Q: The target is a YozE SAM-like domain-containing protein from Streptomyces, or possibly one domain of it, and the binder is a nanobody.

Target sequence: MPKSKSFTAWLKTQADQRSAIGDLARDVSADPDWPSRKGLPGQRDYLEECGAIPAAVDALERAWVQYEAYRAAQQDA

Starting nanobody: QLQLVESGGGLVQAGGSMRLSCAASRNSNFMAMGWHRQAPGKQRELVAKIFYSTPEYADSVKGRFTISRDNTKNTVYLQMNSLKVEDTAVYYCAAVDGSEKEDYWGQGTQVTVSS

Where do they meet?

A: The site includes the target's helical residues Asp27, Tyr46, Leu47, Glu49 and Cys50, and its loop residues Asp31 to Trp34 and Gly51 to Ile53. Numbering is sequential along each chain, with no antibody scheme. All structures and effects on binding are computed, not measured.

Q: Each change is made to the best design so far, the parent sequence. Which direction does affinity move with S53T, in CDR2?

A: Downward, in the prediction. Binder Ser53 hydrogen bonds to target Asp27 through both backbone and side chain. Threonine's extra methyl may crowd that arrangement, but the design has no reliable pose to show it.

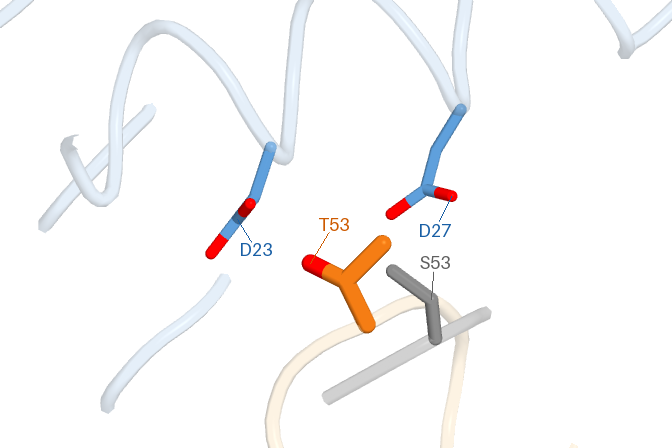
S53T laid onto the earlier design's pose near target Asp23 and Asp27, with the old side chain gray, the new one orange and target residues blue. Each close-up shows one of several predicted models, with close polar atoms joined by dashes; only those that persist from model to model count as bonds in the text.

Q: Claim: the T54I design and the parent sequence bind about equally. True or false?

A: False; it is predicted to bind worse. Thr54 in CDR2 rests against target Ile53. Isoleucine is larger and lacks the hydroxyl, but its placement is uncertain, so either difference could matter.

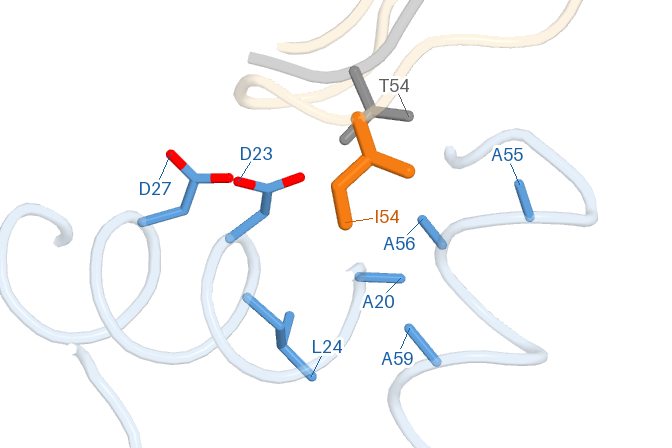
T54I, with target residues including Asp23, Leu24 and Asp27.

Q: Tell me whether F51L leaves the nanobody binding better or worse than the parent sequence.

A: Worse, as modelled. Phe51 in CDR2 lies against target Leu47, Ala56 and the stretch from Cys50 to Ile53. The leucine design cannot be placed with confidence; a smaller, branched side chain probably covers this nonpolar patch less well than a flat ring.

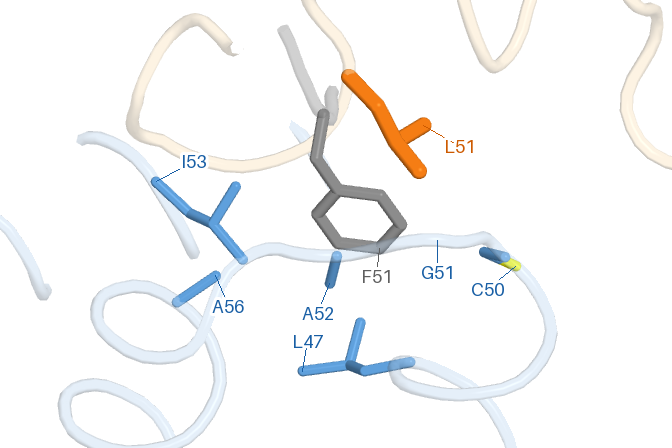
F51L, with target Leu47, Cys50 to Ile53, and Ala56.

Q: Which way does affinity go with M31K, in CDR1?

A: Sharply upward, by prediction. Binder Met31 touches target Tyr46 and Cys50. Lysine gives up Tyr46, keeps Cys50 and forms salt bridges with target Asp31 and Asp33. Pairing with this acidic loop probably explains the gain, and the design becomes the parent sequence.

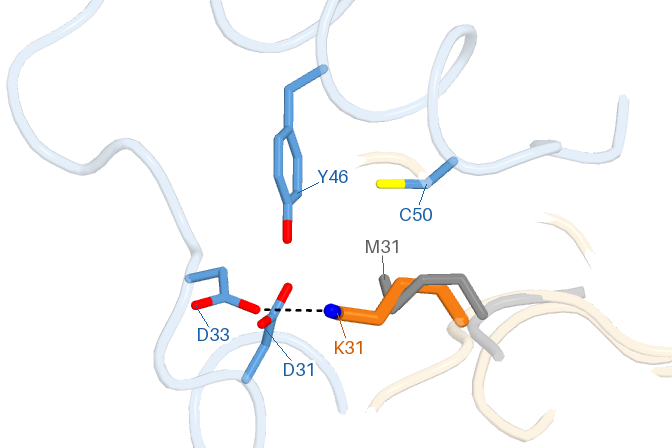
M31K, with target Asp31, Asp33, Tyr46 and Cys50.

Q: True or false: Y52H binds about as well as the parent sequence?

A: False; predicted binding is far worse. Tyr52 in CDR2 contacts target Asp27, Asp31 and Leu47, and hydrogen bonds to that Asp31. Histidine may be too short to span them, though no dependable pose emerges.

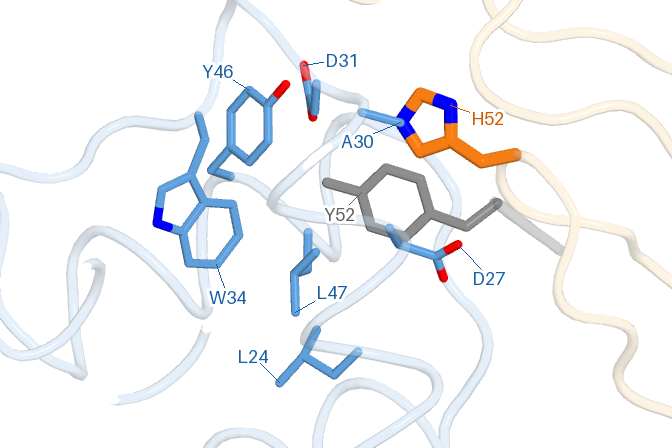
Y52H, with target residues including Asp27, Asp31 and Leu47.

Q: Does E56F, in CDR2, leave binding better or worse?

A: Far worse, as computed. Binder Glu56 lies against target Ile53, and phenylalanine reaches target Pro54 too. However, binder Lys49 loses its packing against target Gly51, and binder Tyr52 loses target Leu47. The ring may gain its contact by unsettling the rest of the interface.

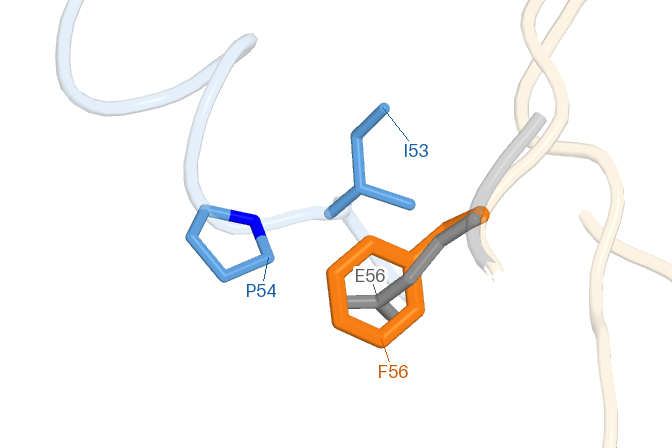
E56F, with target Ile53 and Pro54.

Q: Where does affinity move with A32G, in CDR1?

A: Downward, the prediction says. Binder Ala32 sits against target Gly51, whereas glycine only grazes target Cys50. Removing the methyl probably leaves a gap and may loosen the loop.

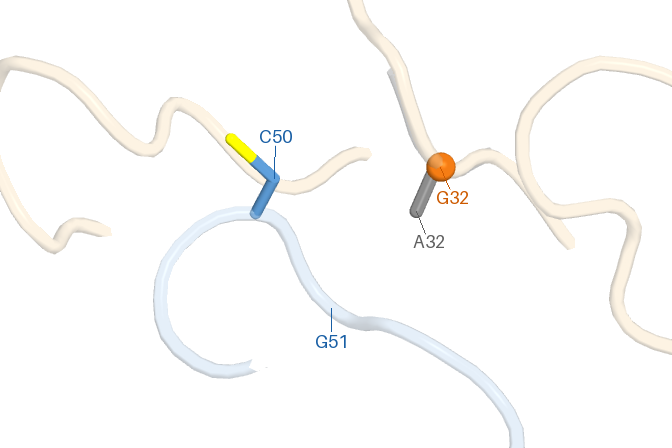
A32G, with target Cys50 and Gly51.

Q: Claim: K31E and the parent sequence bind about equally. Is that true?

A: No; it is expected to bind far worse. Binder Lys31 pairs with target Asp31 and Asp33, which would likely repel a glutamate. That is an inference from charge, as the design has no trustworthy pose.

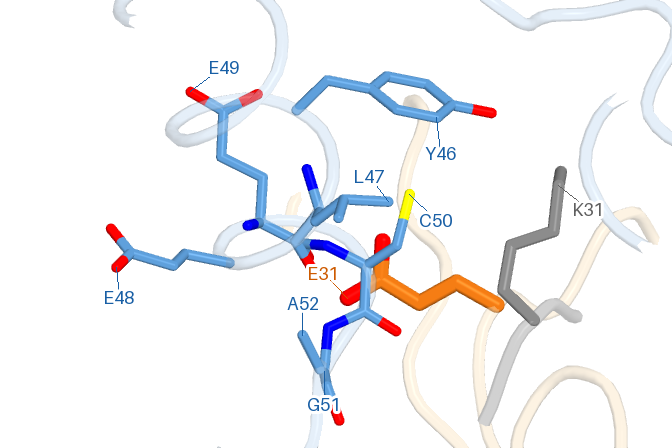
K31E laid onto the earlier design's pose, with target Tyr46 to Ala52.

Q: Tell me whether E56Y makes binding better or worse.

A: Worse, in the prediction. Like phenylalanine, tyrosine adds target Pro54 to the Ile53 contact, while the same packing by binder Lys49 and Tyr52 disappears. The setback is smaller, perhaps because the hydroxyl keeps some of glutamate's polarity.

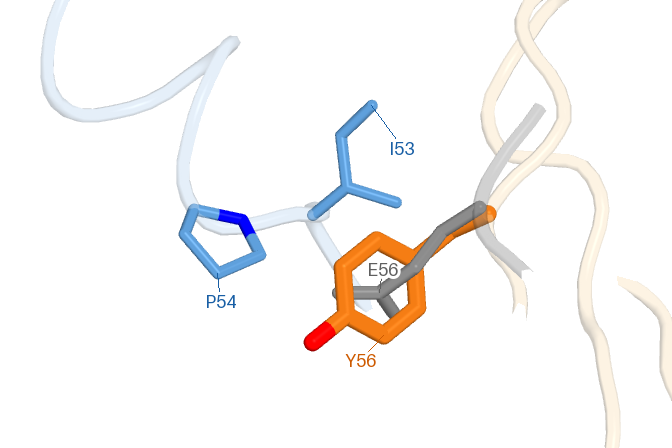
E56Y, with target Ile53 and Pro54.

Q: Which direction does E56I take the affinity?

A: Steeply downward, as modelled, and with no clear pose. Although binder Glu56 adjoins the nonpolar target Ile53, all three more hydrophobic replacements fare worse, suggesting that its charge or flexibility matters.

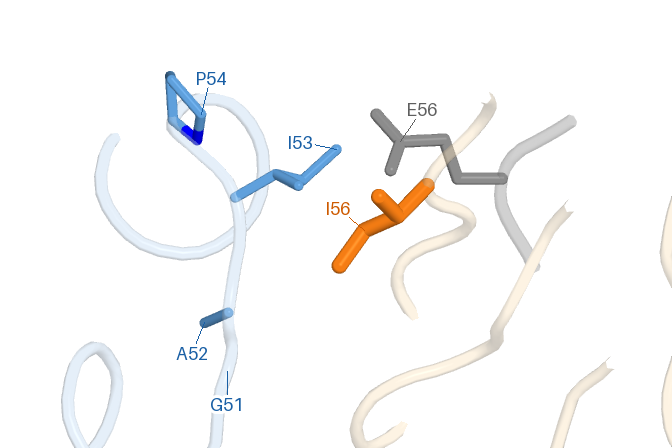
E56I, with target Gly51 to Pro54.

Q: Y52K binds about as well as the parent sequence: true or false?

A: False; computed binding is far weaker. Lysine might pair with target Asp27 or Asp31, but it lacks the ring that binder Tyr52 lays against them and target Leu47. The pose is unresolved, and charge appears to be no substitute for that ring.

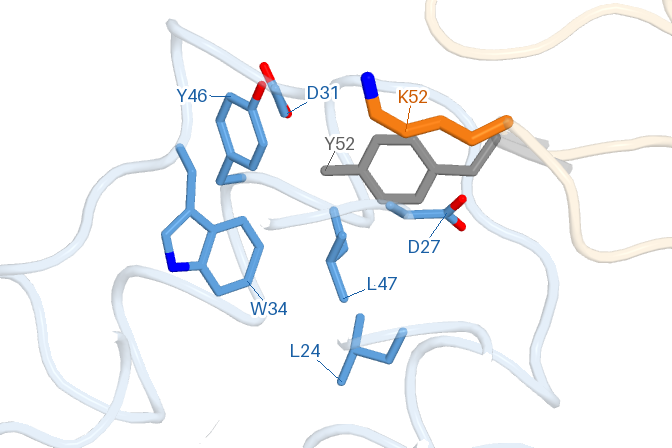
Y52K, with target residues including Asp27, Asp31 and Leu47.

Q: Is binding better or worse with G98L, in CDR3?

A: Worse, by prediction. Binder Gly98 just brushes target Glu49 and Cys50, while leucine presses against both and target Tyr46. The added contacts do not explain the loss; the loop may need glycine's backbone freedom.

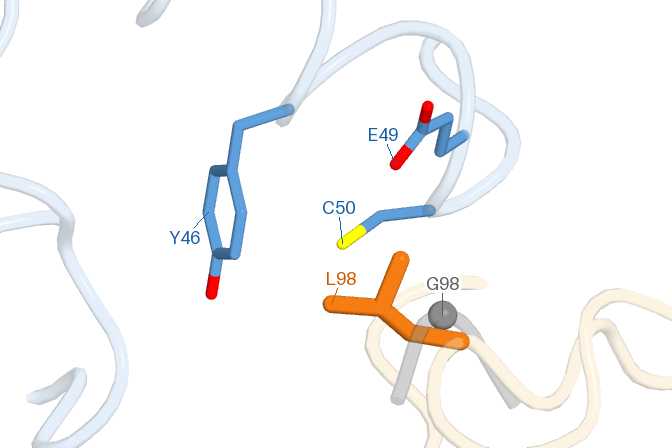
G98L, with target Tyr46, Glu49 and Cys50.

Q: Which way does affinity move with K31R?

A: A long way down, as computed. Like binder Lys31, arginine touches target Cys50 and forms salt bridges with target Asp31 and Asp33, so the contacts leave the drop unexplained. Positive charge alone seems insufficient here.

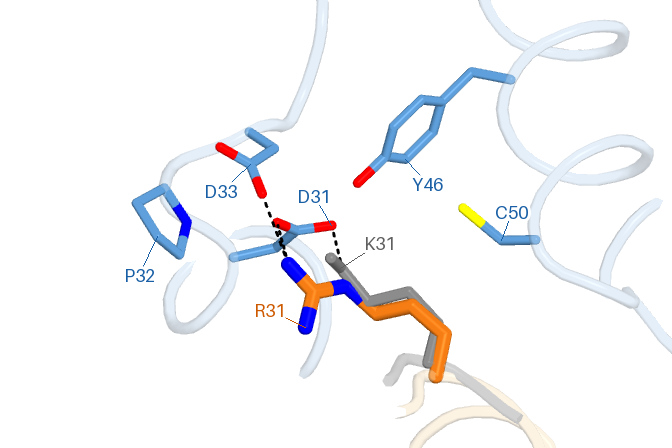
K31R, with target Asp31 to Asp33, Tyr46 and Cys50.

Q: Claim: P55T, in CDR2, leaves binding about the same. True or false?

A: False; it is predicted to bind better. Proline and threonine both only skim target Ile53, but binder Ser53 regains a backbone hydrogen bond to target Asp27, seen at the start and missing in the M31K design. Replacing rigid proline may let the loop settle. The parent sequence now carries M31K and P55T.

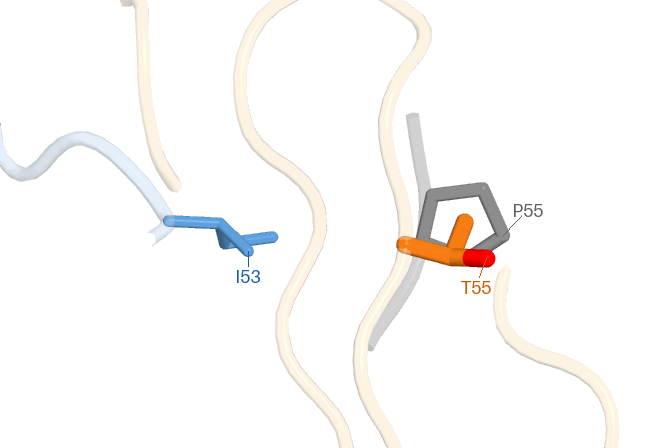
P55T, with target Ile53.

Q: Tell me whether Y52W binds better or worse than that parent sequence.

A: Worse, as modelled. Tryptophan keeps the packing partners of binder Tyr52 and adds target Leu24, Val28 and Trp34, but loses the hydrogen bond to target Asp31. The wider contact apparently does not repay that loss.

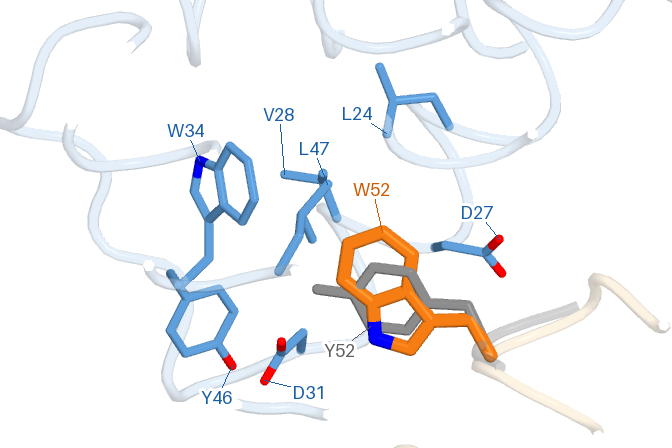
Y52W, with target residues including Leu24, Val28, Asp31 and Trp34.

Q: In which direction does V96R, in CDR3, move affinity?

A: Upward, in the prediction. Like binder Val96, arginine lies against target Cys50 and Gly51, and it also hydrogen bonds to the backbone of target Glu49. That bond seems to outweigh the lost packing of binder Lys49 against target Gly51. V96R joins the parent sequence.

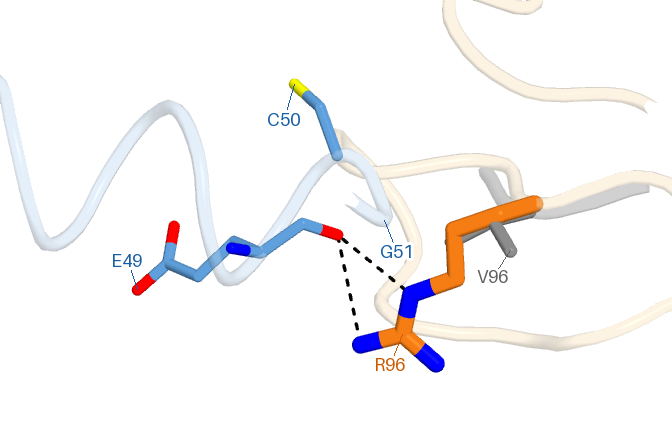
V96R, with target Glu49, Cys50 and Gly51.

Q: True or false: K49Y, in CDR2, and the parent sequence bind about equally?

A: False; the design is expected to bind worse. Tyrosine keeps lysine's hydrogen bond to the backbone of target Gly51 and its contact with target Ile53, and adds packing against Gly51. However, binder Phe51 loses target Ile53, so the two rings may compete for room.

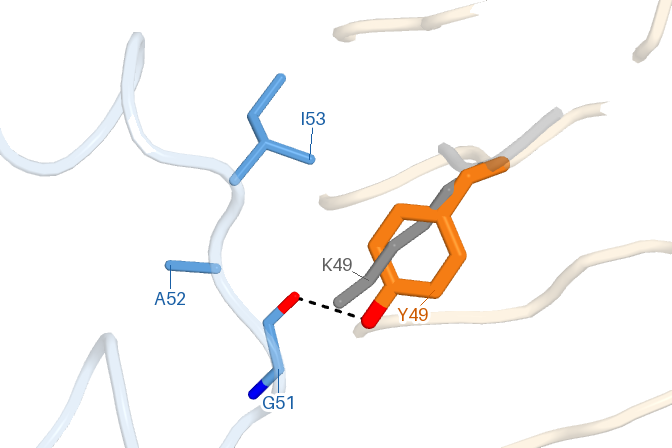
K49Y, with target Gly51, Ala52 and Ile53.

Q: Does Y52R leave binding better or worse?

A: Far worse, as computed. In this parent sequence, binder Tyr52 touches target Leu24 as well as its earlier partners. Arginine yields no convincing pose, which, as with lysine, suggests that this site needs tyrosine's ring and hydroxyl more than a positive charge.

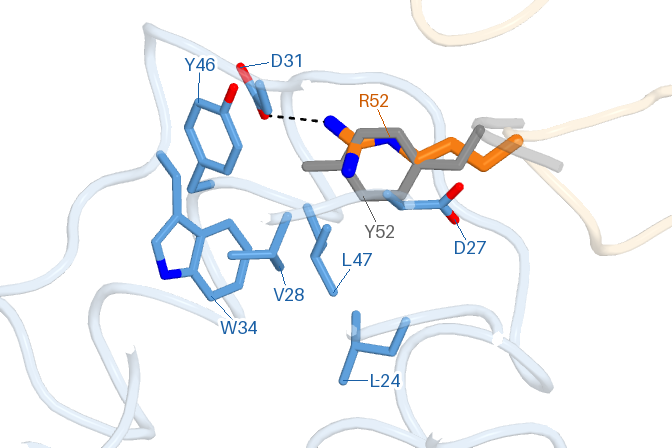
Y52R, with target residues including Leu24, Asp27, Asp31 and Leu47.

Q: Where does affinity go with R96P?

A: Sharply downward, by prediction. Proline loses the hydrogen bond from binder Arg96 to the backbone of target Glu49 and scarcely reaches target Cys50 and Gly51. It may also distort the base of CDR3.

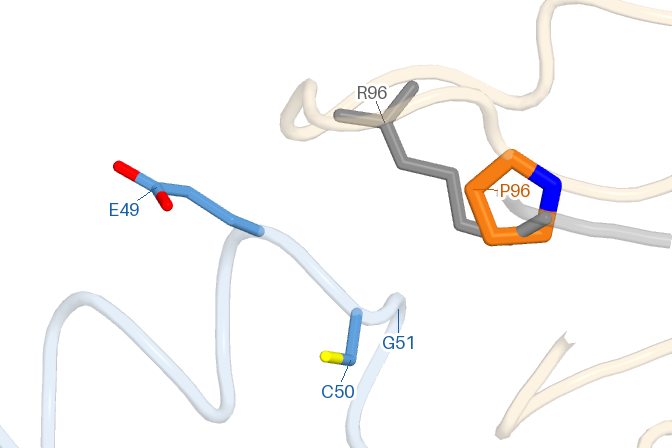
R96P, with target Glu49, Cys50 and Gly51.

Q: Which design is best overall?

A: The one carrying M31K, P55T and V96R. It is predicted to bind far better than the start, and its interface is modelled with confidence.

Its sequence: QLQLVESGGGLVQAGGSMRLSCAASRNSNFKAMGWHRQAPGKQRELVAKIFYSTTEYADSVKGRFTISRDNTKNTVYLQMNSLKVEDTAVYYCAARDGSEKEDYWGQGTQVTVSS

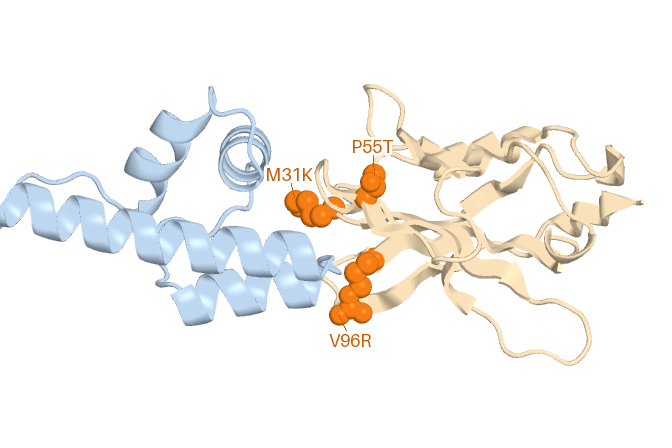
The whole final complex, with the target pale blue, the binder pale orange and the side chains that differ from the start as orange spheres.

Q: What does this target want from a binder?

A: The predictions favor a packed aromatic centre surrounded by well-placed polar groups. Binder Phe51 covers the nonpolar patch around target Leu47 and Ile53, while binder Tyr52 supplies both a ring and a hydrogen bond to target Asp31. Around them, the preferred binder residues are Lys31 for the target's acidic loop, Ser53 for target Asp27, and Arg96 and Lys49 for the target backbone at Glu49 and Gly51. Binder Asn29 and Lys101 also pair with target Asp33 and Glu49, respectively, though no change tests them.

At the binder's supporting positions, the predictions favor small Ala32 and Gly98 and polar Thr54, Thr55 and Glu56. They argue against proline at 55 or 96, more hydrophobic bulk at 54, 56 or 98, positive charge at 52, and either glutamate or arginine at 31. Neither extra contact nor a complementary charge is enough by itself to improve predicted binding.